User: The target is a LysR-type transcriptional regulator from Bifidobacterium: MDLHTLRNFLAVAQEGGISAAADVLRISQPALSRQMRDLEKELDTTLFIRGNRSRMTELTAEGMVFQRRAREIVELADRAYAEMHQGDTIEGTVHIAAAQTVAMRTVGRAAGRVRTRHPGITFDLYDGYGPDNTERLANGLADFAILVQPVDMSRFDYLPLPEHDVAGVLMPEDDPLTRYDAISADMLRNLPLFIAKGSAQRHDFAGWLPADAQSAPNIVGTMNLAYNVSCFVKEGCGYALGLAGLVDASEGSGLAFRPLEPPSYTNLCIAWRSGRTLTAASQAFLDELRNVIAQE

The starting design is an 80-residue minibinder: SEILRRLERLYRKLFEEGDIRGFFGEAKQAFNDIQPYYNPDESPEDKEIWKLIGNFFYAAYNGDREKAEEYLRKLRERLG

The predicted pose of the binder on its target:
């Protein structure tokens, strides 16, 4: 296994097939196909679901993990070369998995600054819910995850982010509950409610929502994206337990947001796998993020 | 030792008394109150103690009584 083979594997994965990758790489399809078969043989695993030339090539689960590792290896090799030549720009993609959160404002500022210094750094954002984001980080499909504290410190290092999320209720702008400054759990008794997928567990709601069936709201759906559920709320489908600042709830928007009573907030961090060398692009981003946080 | 007593009270609220609401109502503030006292960048010992504390909260938040109790035991050895 060599860097040339890893670069060619990444091209096949990116282009979605041998034919397209061979064109970009300017090599023959038979040569590229053999390189990929030899790689799978060396690894004793299947990286591609389809070897069929008439359809797009998809990665197996192992292929997706290997794609991530191959990018890390190639980027580390490129960083080592650049360090020998001083002044070379850093390139590569930083993969970030996150739920929707106002804490992304600081992350975005750091990304803007790092791109000014290193225009070759790009970002891949995955919007998911917490357990998904944690798994992507643990499996190496993401370099960083934006997570609710506390995190599993046996697996991850982390950096606290300065923003916090404020939990509350999203409702139609003219809803009767808008007369209150804050919403208690009793006010939602028997009302139709959307909650975040898996939200009963950890941080924002596991003491606020009543446990017994007669006190419980009528759960009519689950969600993981604030904008999408806001479209349901605007049409009168129910209320949504969410976070402040993720959708426009200003006067005239059709929506209103009220914080919880008692107040509930969530502290965020950016996390990465402990004991692993970050790629050059990821390290440059993390360094800039530390600088941005320190200036506040 | 004040930190240890606070964590032990949180453990009892959750796992012995079944007071889920009382636990979550206090746990976030307790985590935020304790975190600034440990500076892992300046002290390897602070890093190790904070890992135990953070992992106690993580285990408790996930309802893992055995792990939470294990982390408290280790914390008693270091802080008691």
């Amino acid at each position: 296994m060599d860097l040339h083979t890893l670069r060619n594997f990444l091209a096949v994965a990116q282009e979605g097939g041998i034919s397209a990758a061979a064109d970009v790489l300017r090599i023959s399809q038979p040569a590229l196909s053999r390189q990929m078969r030899d790689l799978e043989k060396e690894l004793d695993t299947t990286l591609f679901i389809r070897g069929n030339r008439s359809r797009m090539t998809e990665l197996t689960a192992e292929g997706m993990v290997f794609q991530r590792r191959a990018r890390e290896i190639v980027e580390l090799a490129d960083r080592a070369y650049a360090e020998m030549h001083q002044g070379d720009t850093i390139e590569g993609t930083v993969h970030i998995a996150a739920a929707q959160t106002v804490a992304m404002r600081t992350v975005g500022r750091a990304a803007g600054r790092v791109r000014t210094r290193h225009p070759g750094i790009t970002f891949d954002l995955y919007d998911g819910y917490g357990p998904d984001n944690t798994e992507r980080l643990a499996n190496g499909l993401a370099d960083f995850a934006i997570l609710v504290q506390p995190v599993d410190m046996s697996r991850f290092d982390y950096l606290p982010l300065p923003e916090h999320d404020v939990a509350g209720v999203l409702m139609p702008e003219d809803d009767p509950l808008t007369r209150y400054d804050a919403i208690s759990a009793d006010m939602l008794r028997n009302l139709p409610l959307f909650i975040a997928k898996g939200s009963a567990q950890r941080h924002d709601f596991a003491g606020w929502l009543p446990a017994d069936a007669q006190s419980a709201p009528n759960i009519v759906g689950t969600m993981n994206l604030a904008y999408n559920v806001s479209c349901f709320v605007k049409e009168g489908c129910g209320y949504a337990l969410g976070l402040a600042g993720l959708v426009d709830a200003s006067e005239g928007s059709g929506l209103a947001f009220r914080p919880l009573e008692p107040p509930s907030y969530t502290n965020l961090c950016i996390a990465w796998r402990s004991g692993r060398t970050l790629t050059a692009a990821s390290q440059a981003f993390l360094d800039e993020l530390r600088n941005v946080i320190a200036q506040e | 030792s004040e930190i240890l007593r606070r964590l032990e009270r949180l453990y009892r609220k959750l796992f012995e008394e079944g007071d889920i609401r009382g636990f979550f109502g206090e746990a976030k503030q307790a985590f935020n109150d304790i975190q600034p006292y440990y500076n892992p960048d300046e002290s390897p010992e602070d890093k190790e103690i904070w890992k135990l504390i953070g992992n106690f909260f993580y285990a408790a938040y996930n309802g893992d009584r055995e792990k939470a109790e294990e982390y408290l035991r280790k914390l008693r050895e270091r802080l008691g």

Where does it sit?

Model: Every structure and binding outcome here is computed, and none is measured. Binder helices 2 and 3 cover the target loop from Q149 to M153. The binder's F31, F57, Y58 and Y61 surround target P150, while its W50, K51 and N55 meet target M153. Binder R21 and F24 rest on a target helix at G207 and A206, respectively, and binder K28 and N32 hydrogen-bond to a target strand at Y265 and N267. This design is our first template, meaning the best so far, on which edits are made.

User: Do W50V and Y58K together favour binding or disfavour it?

Model: They strongly disfavour it in the prediction. In helix 3, W50 lies against target M153 and hydrogen-bonds to Y158, while binder Y58 covers target P150, V151 and D152. With valine and lysine, the binder cannot be placed reliably. Losing two aromatic surfaces is a plausible cause, though neither edit is isolated.

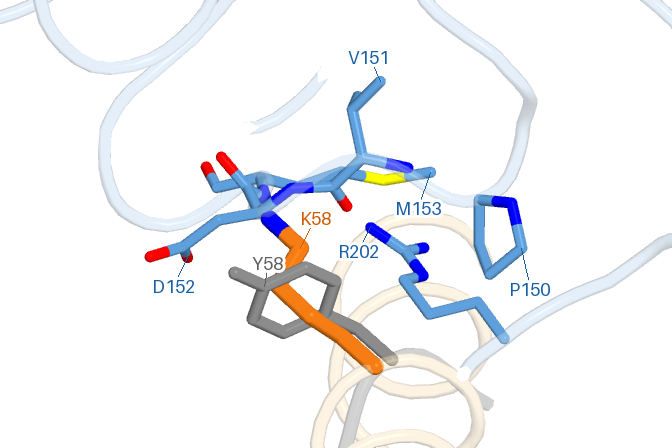
Y58K is overlaid on the earlier pose near target P150, V151, D152 and M153, with the old side chain gray, the new one orange and target residues blue. Throughout, dashed lines are the polar contacts of just the one model drawn; a bond that most other predictions lack is treated as absent in the text.

User: True or false: compared with the template, G25A with Q35S changes binding very little.

Model: False; predicted binding improves greatly. In helix 2, G25 has no steady partner, whereas A25 reaches target G207. Q35 hydrogen-bonds to target Q149 and Y158, but S35 only grazes Q149. Binder R21 gains contact with target A211 and binder P40 with target P160, and the hydrogen bond to the target's Y265 backbone passes from K28 to N32. Alanine may steady the helix and serine may let it settle closer, but their shares are unknown. Both edits enter the template.

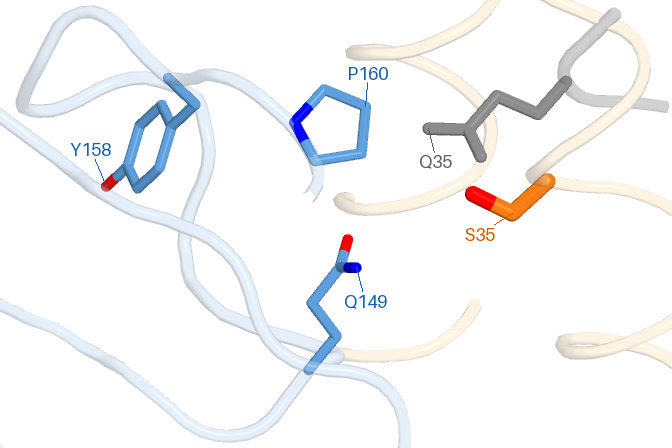
Q35S is shown with target Q149, Y158 and P160.

User: Does K47E with Y58R make this a weaker binder?

Model: Yes, it is predicted to be much weaker. K47, in helix 3, only brushes target D157, while Y58 covers the target's P150 to D152. The new design has no dependable placement. Arginine may be a poor substitute for the ring, and glutamate may repel D157.

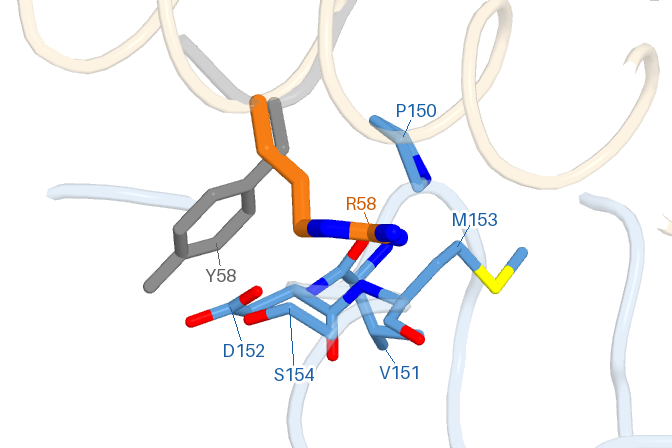
Y58R is overlaid on the earlier pose beside target P150 to S154.

User: Characterise the binding outcome of F24R with F31K.

Model: Severely impaired binding is predicted. From helix 2, F24 contacts target H203 and A206, and F31 contacts target Q149 and P150. After the edits, the binder's position is uncertain, perhaps because burying charges in place of these nonpolar rings is costly.

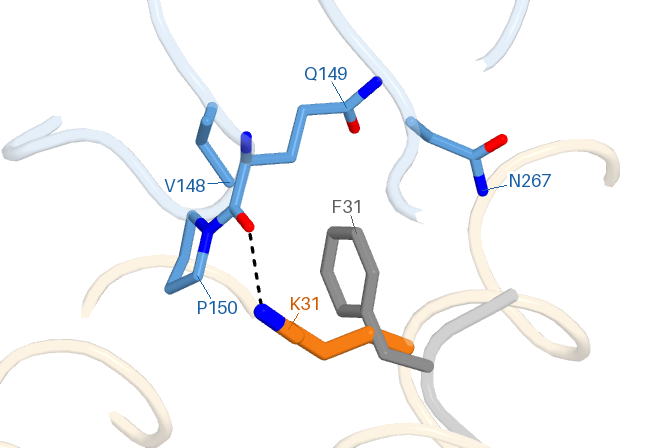
F31K is shown with target V148, Q149, P150 and N267.

User: Do K28T and Y58L leave binding unchanged?

Model: No, computed binding goes far down. In the template, K28 in helix 2 hydrogen-bonds to target S264, and Y58 lies on the target's P150 loop. No reliable complex emerges for this design. Threonine may fall short of S264, and leucine, though hydrophobic, lacks tyrosine's flat face.

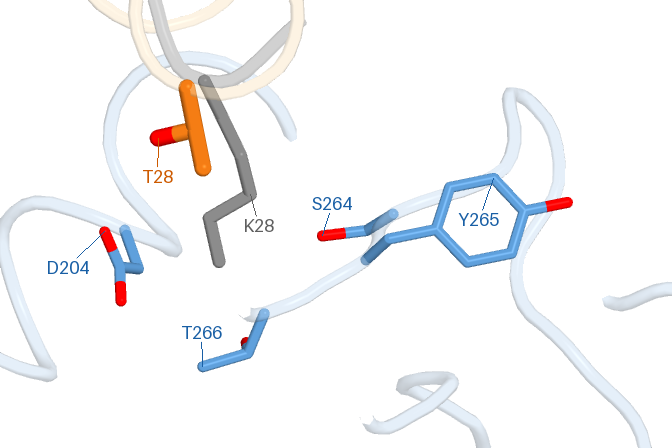
K28T is overlaid on the earlier pose near target D204, S264, Y265 and T266.

User: Do F31W and N32D favour binding or disfavour it?

Model: They are predicted to disfavour it heavily. W31 keeps contact with target Q149 and adds a hydrogen bond to it, but trades P150 for M153. Next along helix 2, D32 retains the bond to target N267 and loses the one to the Y265 backbone. Binder K28 also lets go of target S264. Tryptophan may be too bulky, and aspartate lacks asparagine's hydrogen-bond donor.

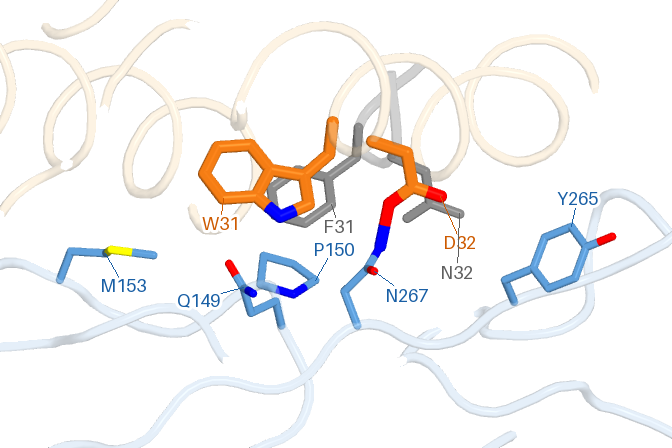
F31W and N32D are shown with target Q149, P150, M153, Y265 and N267.

User: True or false: F24M with F57Y changes binding very little.

Model: False; modelled binding deteriorates sharply. Yet M24 still meets target H203 and A206, and Y57, in helix 3, still meets target P150. Binder R21 exchanges target L209 and A211 for P262, K28 switches from target S264 to Y265, and N55 gains a bond to the target's S154 backbone. These contacts do not clearly explain the drop.

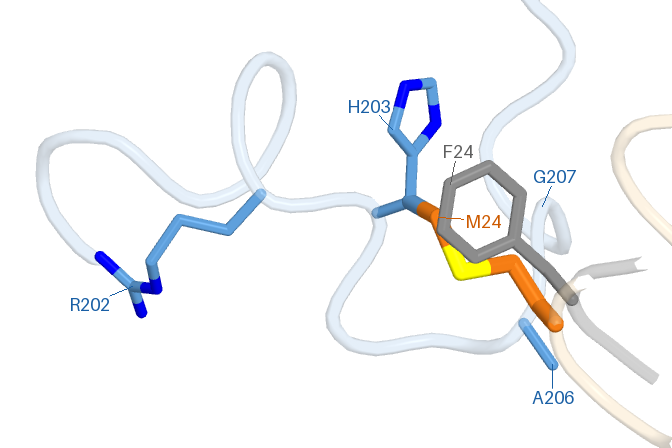
F24M is shown near target H203, A206 and G207, with the old binder overlaid on the new pose.

User: Does F24Y with F31G make the binder weaker?

Model: Yes, far weaker in the prediction. Y24 preserves the contacts with target H203 and A206, but G31 gives up target Q149 and P150 and scarcely reaches N267. Binder K28 gains bonds to the target strand and Y38 meets target L159, while N32 loses target Y265 and P40 loses target P160. Removing a ring and putting flexible glycine in a helix is a likely cost, although Y24 may contribute.

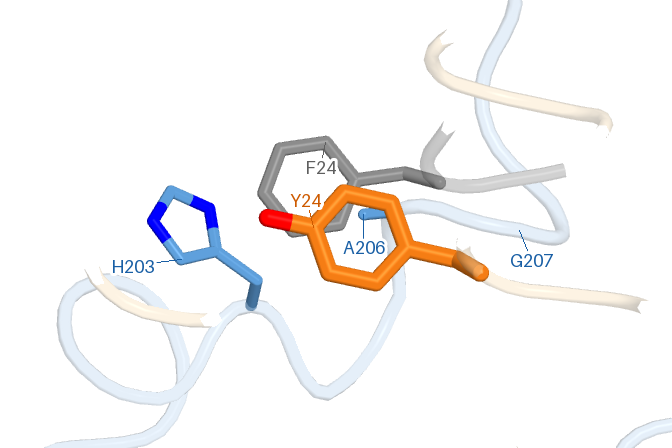
F24Y is shown with target H203, A206 and G207.

User: Characterise the outcome of F24Q with W50L.

Model: Predicted binding is greatly impaired. Q24 keeps target H203 but loses A206. The template's W50 spans target M153, Y158, L159 and P160, whereas L50 just skims M153. The binder shifts, and its F31 leaves target Q149 and P150 for M153. Leucine seems too small to bridge the loop and strand, though either edit could drive the shift.

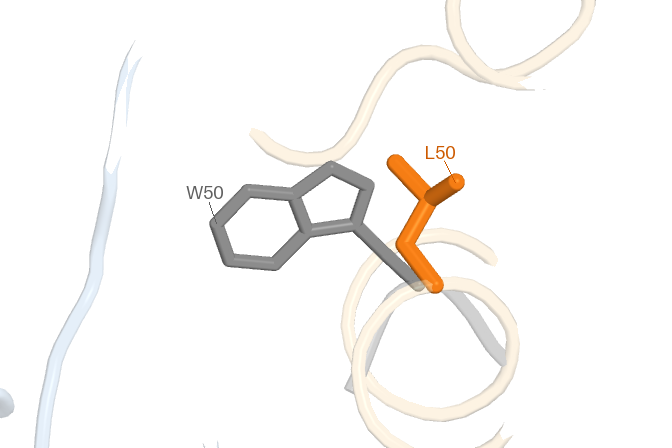
W50L is shown with the old binder overlaid on the new pose and no target residue near enough to draw.

User: Do G54A and N55Q leave binding unchanged?

Model: No, predicted binding goes far down. In helix 3, G54 lightly touches target P150, V151 and M153, and N55 rests on target M153 and bonds to its backbone. The edited binder finds no trustworthy placement. There may be too little room for either larger residue.

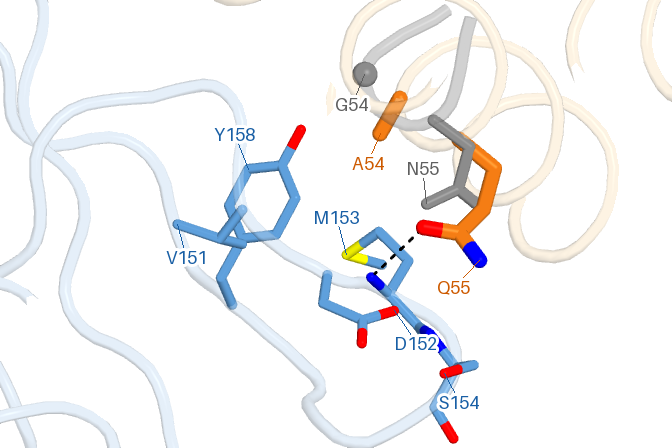
G54A and N55Q are shown with target V151 to S154 and Y158.

User: Do K28Y and F31M favour binding or disfavour it?

Model: They are expected to disfavour it strongly. Y28 drops the bond to target S264 and lies along Y265, T266 and N267, its backbone bonding to N267. M31 still touches target Q149 and P150. The binder moves, with R21 losing target L209 and A211, and N32 losing target Y265. Accommodating tyrosine may cost more than its new contacts repay, and methionine may fit less well than a ring.

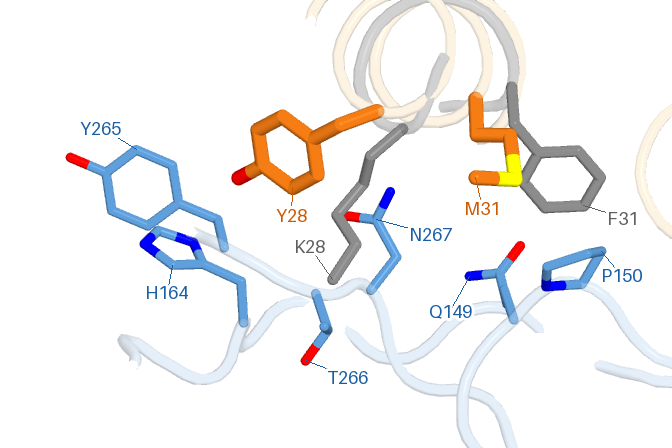
K28Y and F31M are shown near target Q149, P150 and Y265 to N267, with the old binder overlaid on the new pose.

User: True or false: N32Y with Y61H changes binding very little.

Model: False; modelled binding falls steeply. Y32 leans on target H164 and N267 in place of asparagine's hydrogen bonds to Y265 and N267. H61, in helix 3, keeps target P150 but loses the backbone bond to H203. Although binder K51 gains a salt bridge to target D157, F31 loses target P150 and W50 loses target M153, suggesting a poorer fit over the loop.

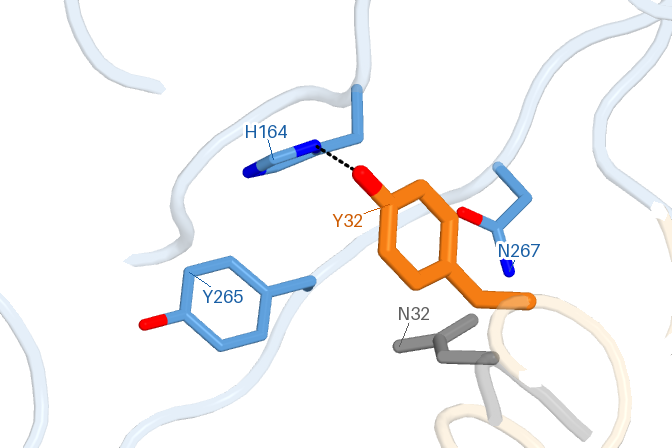
N32Y is shown with target H164, Y265 and N267.

User: Does D41E with D46Q make the binder weaker?

Model: Not weaker; it is predicted to be stronger. Binder D41, in a loop, touches target R290 and forms a salt bridge with it. E41 keeps the bridge and rests against target L159, plausibly thanks to its extra methylene. Neither D46 nor Q46, in helix 3, has a steady target contact, but an indirect contribution remains possible. Both edits join the template.

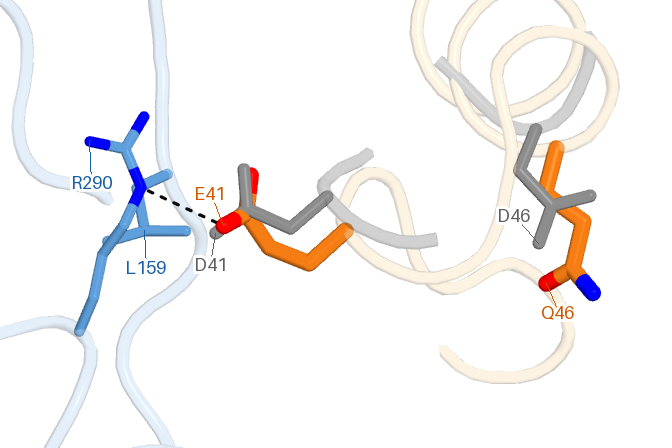
D41E and D46Q are shown with target L159 and R290.

User: Characterise the outcome of A25F with N55K.

Model: Computed binding is badly impaired. A25 sits just within reach of target A206 and G207, and N55 bonds to the target's M153 backbone. The new design cannot be positioned with confidence. Phenylalanine may crowd the target helix, and lysine may not reproduce asparagine's short-range bond.

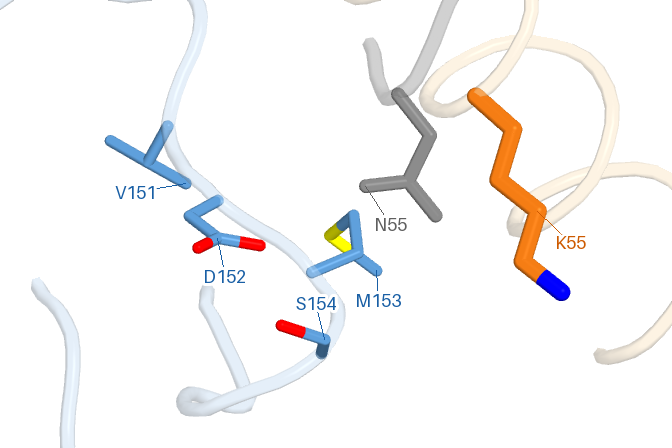
N55K is shown with target V151, D152, M153 and S154.

User: Which design is best overall?

Model: The one carrying G25A, Q35S, D41E and D46Q, with a confidently modelled interface and far better predicted binding than the start: SEILRRLERLYRKLFEEGDIRGFFAEAKQAFNDISPYYNPEESPEQKEIWKLIGNFFYAAYNGDREKAEEYLRKLRERLG

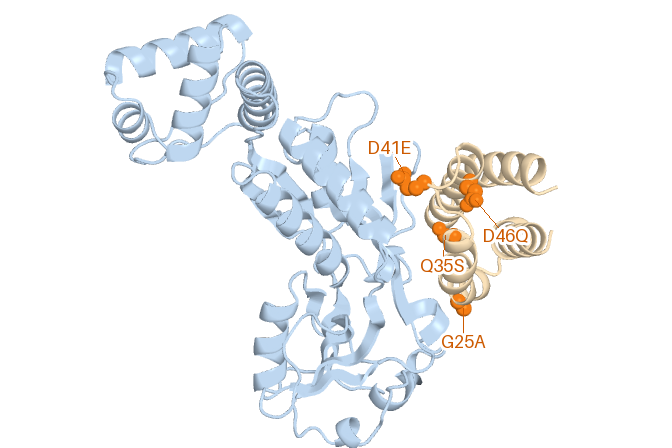
The final complex shows the target in pale blue and the binder in pale orange, with side chains that differ from the start as orange spheres.

User: What does this target want from a binder?

Model: The predictions favour aromatic cover around target P150 from binder F31, F57, Y58 and Y61, with W50 bridging target M153 and the neighbouring strand, and F24 against target H203 and A206. They favour hydrogen-bond donors at binder R21, K28, N32 and N55, small residues at 25, 35 and 54, and glutamate at 41 facing target R290 and L159.

They disfavour charging or shrinking the aromatic positions, adding bulk at close approaches and replacing the backbone-binding asparagines. Even designs with conservative ring swaps fare poorly. Because the edits come in pairs, each single-position preference remains an inference.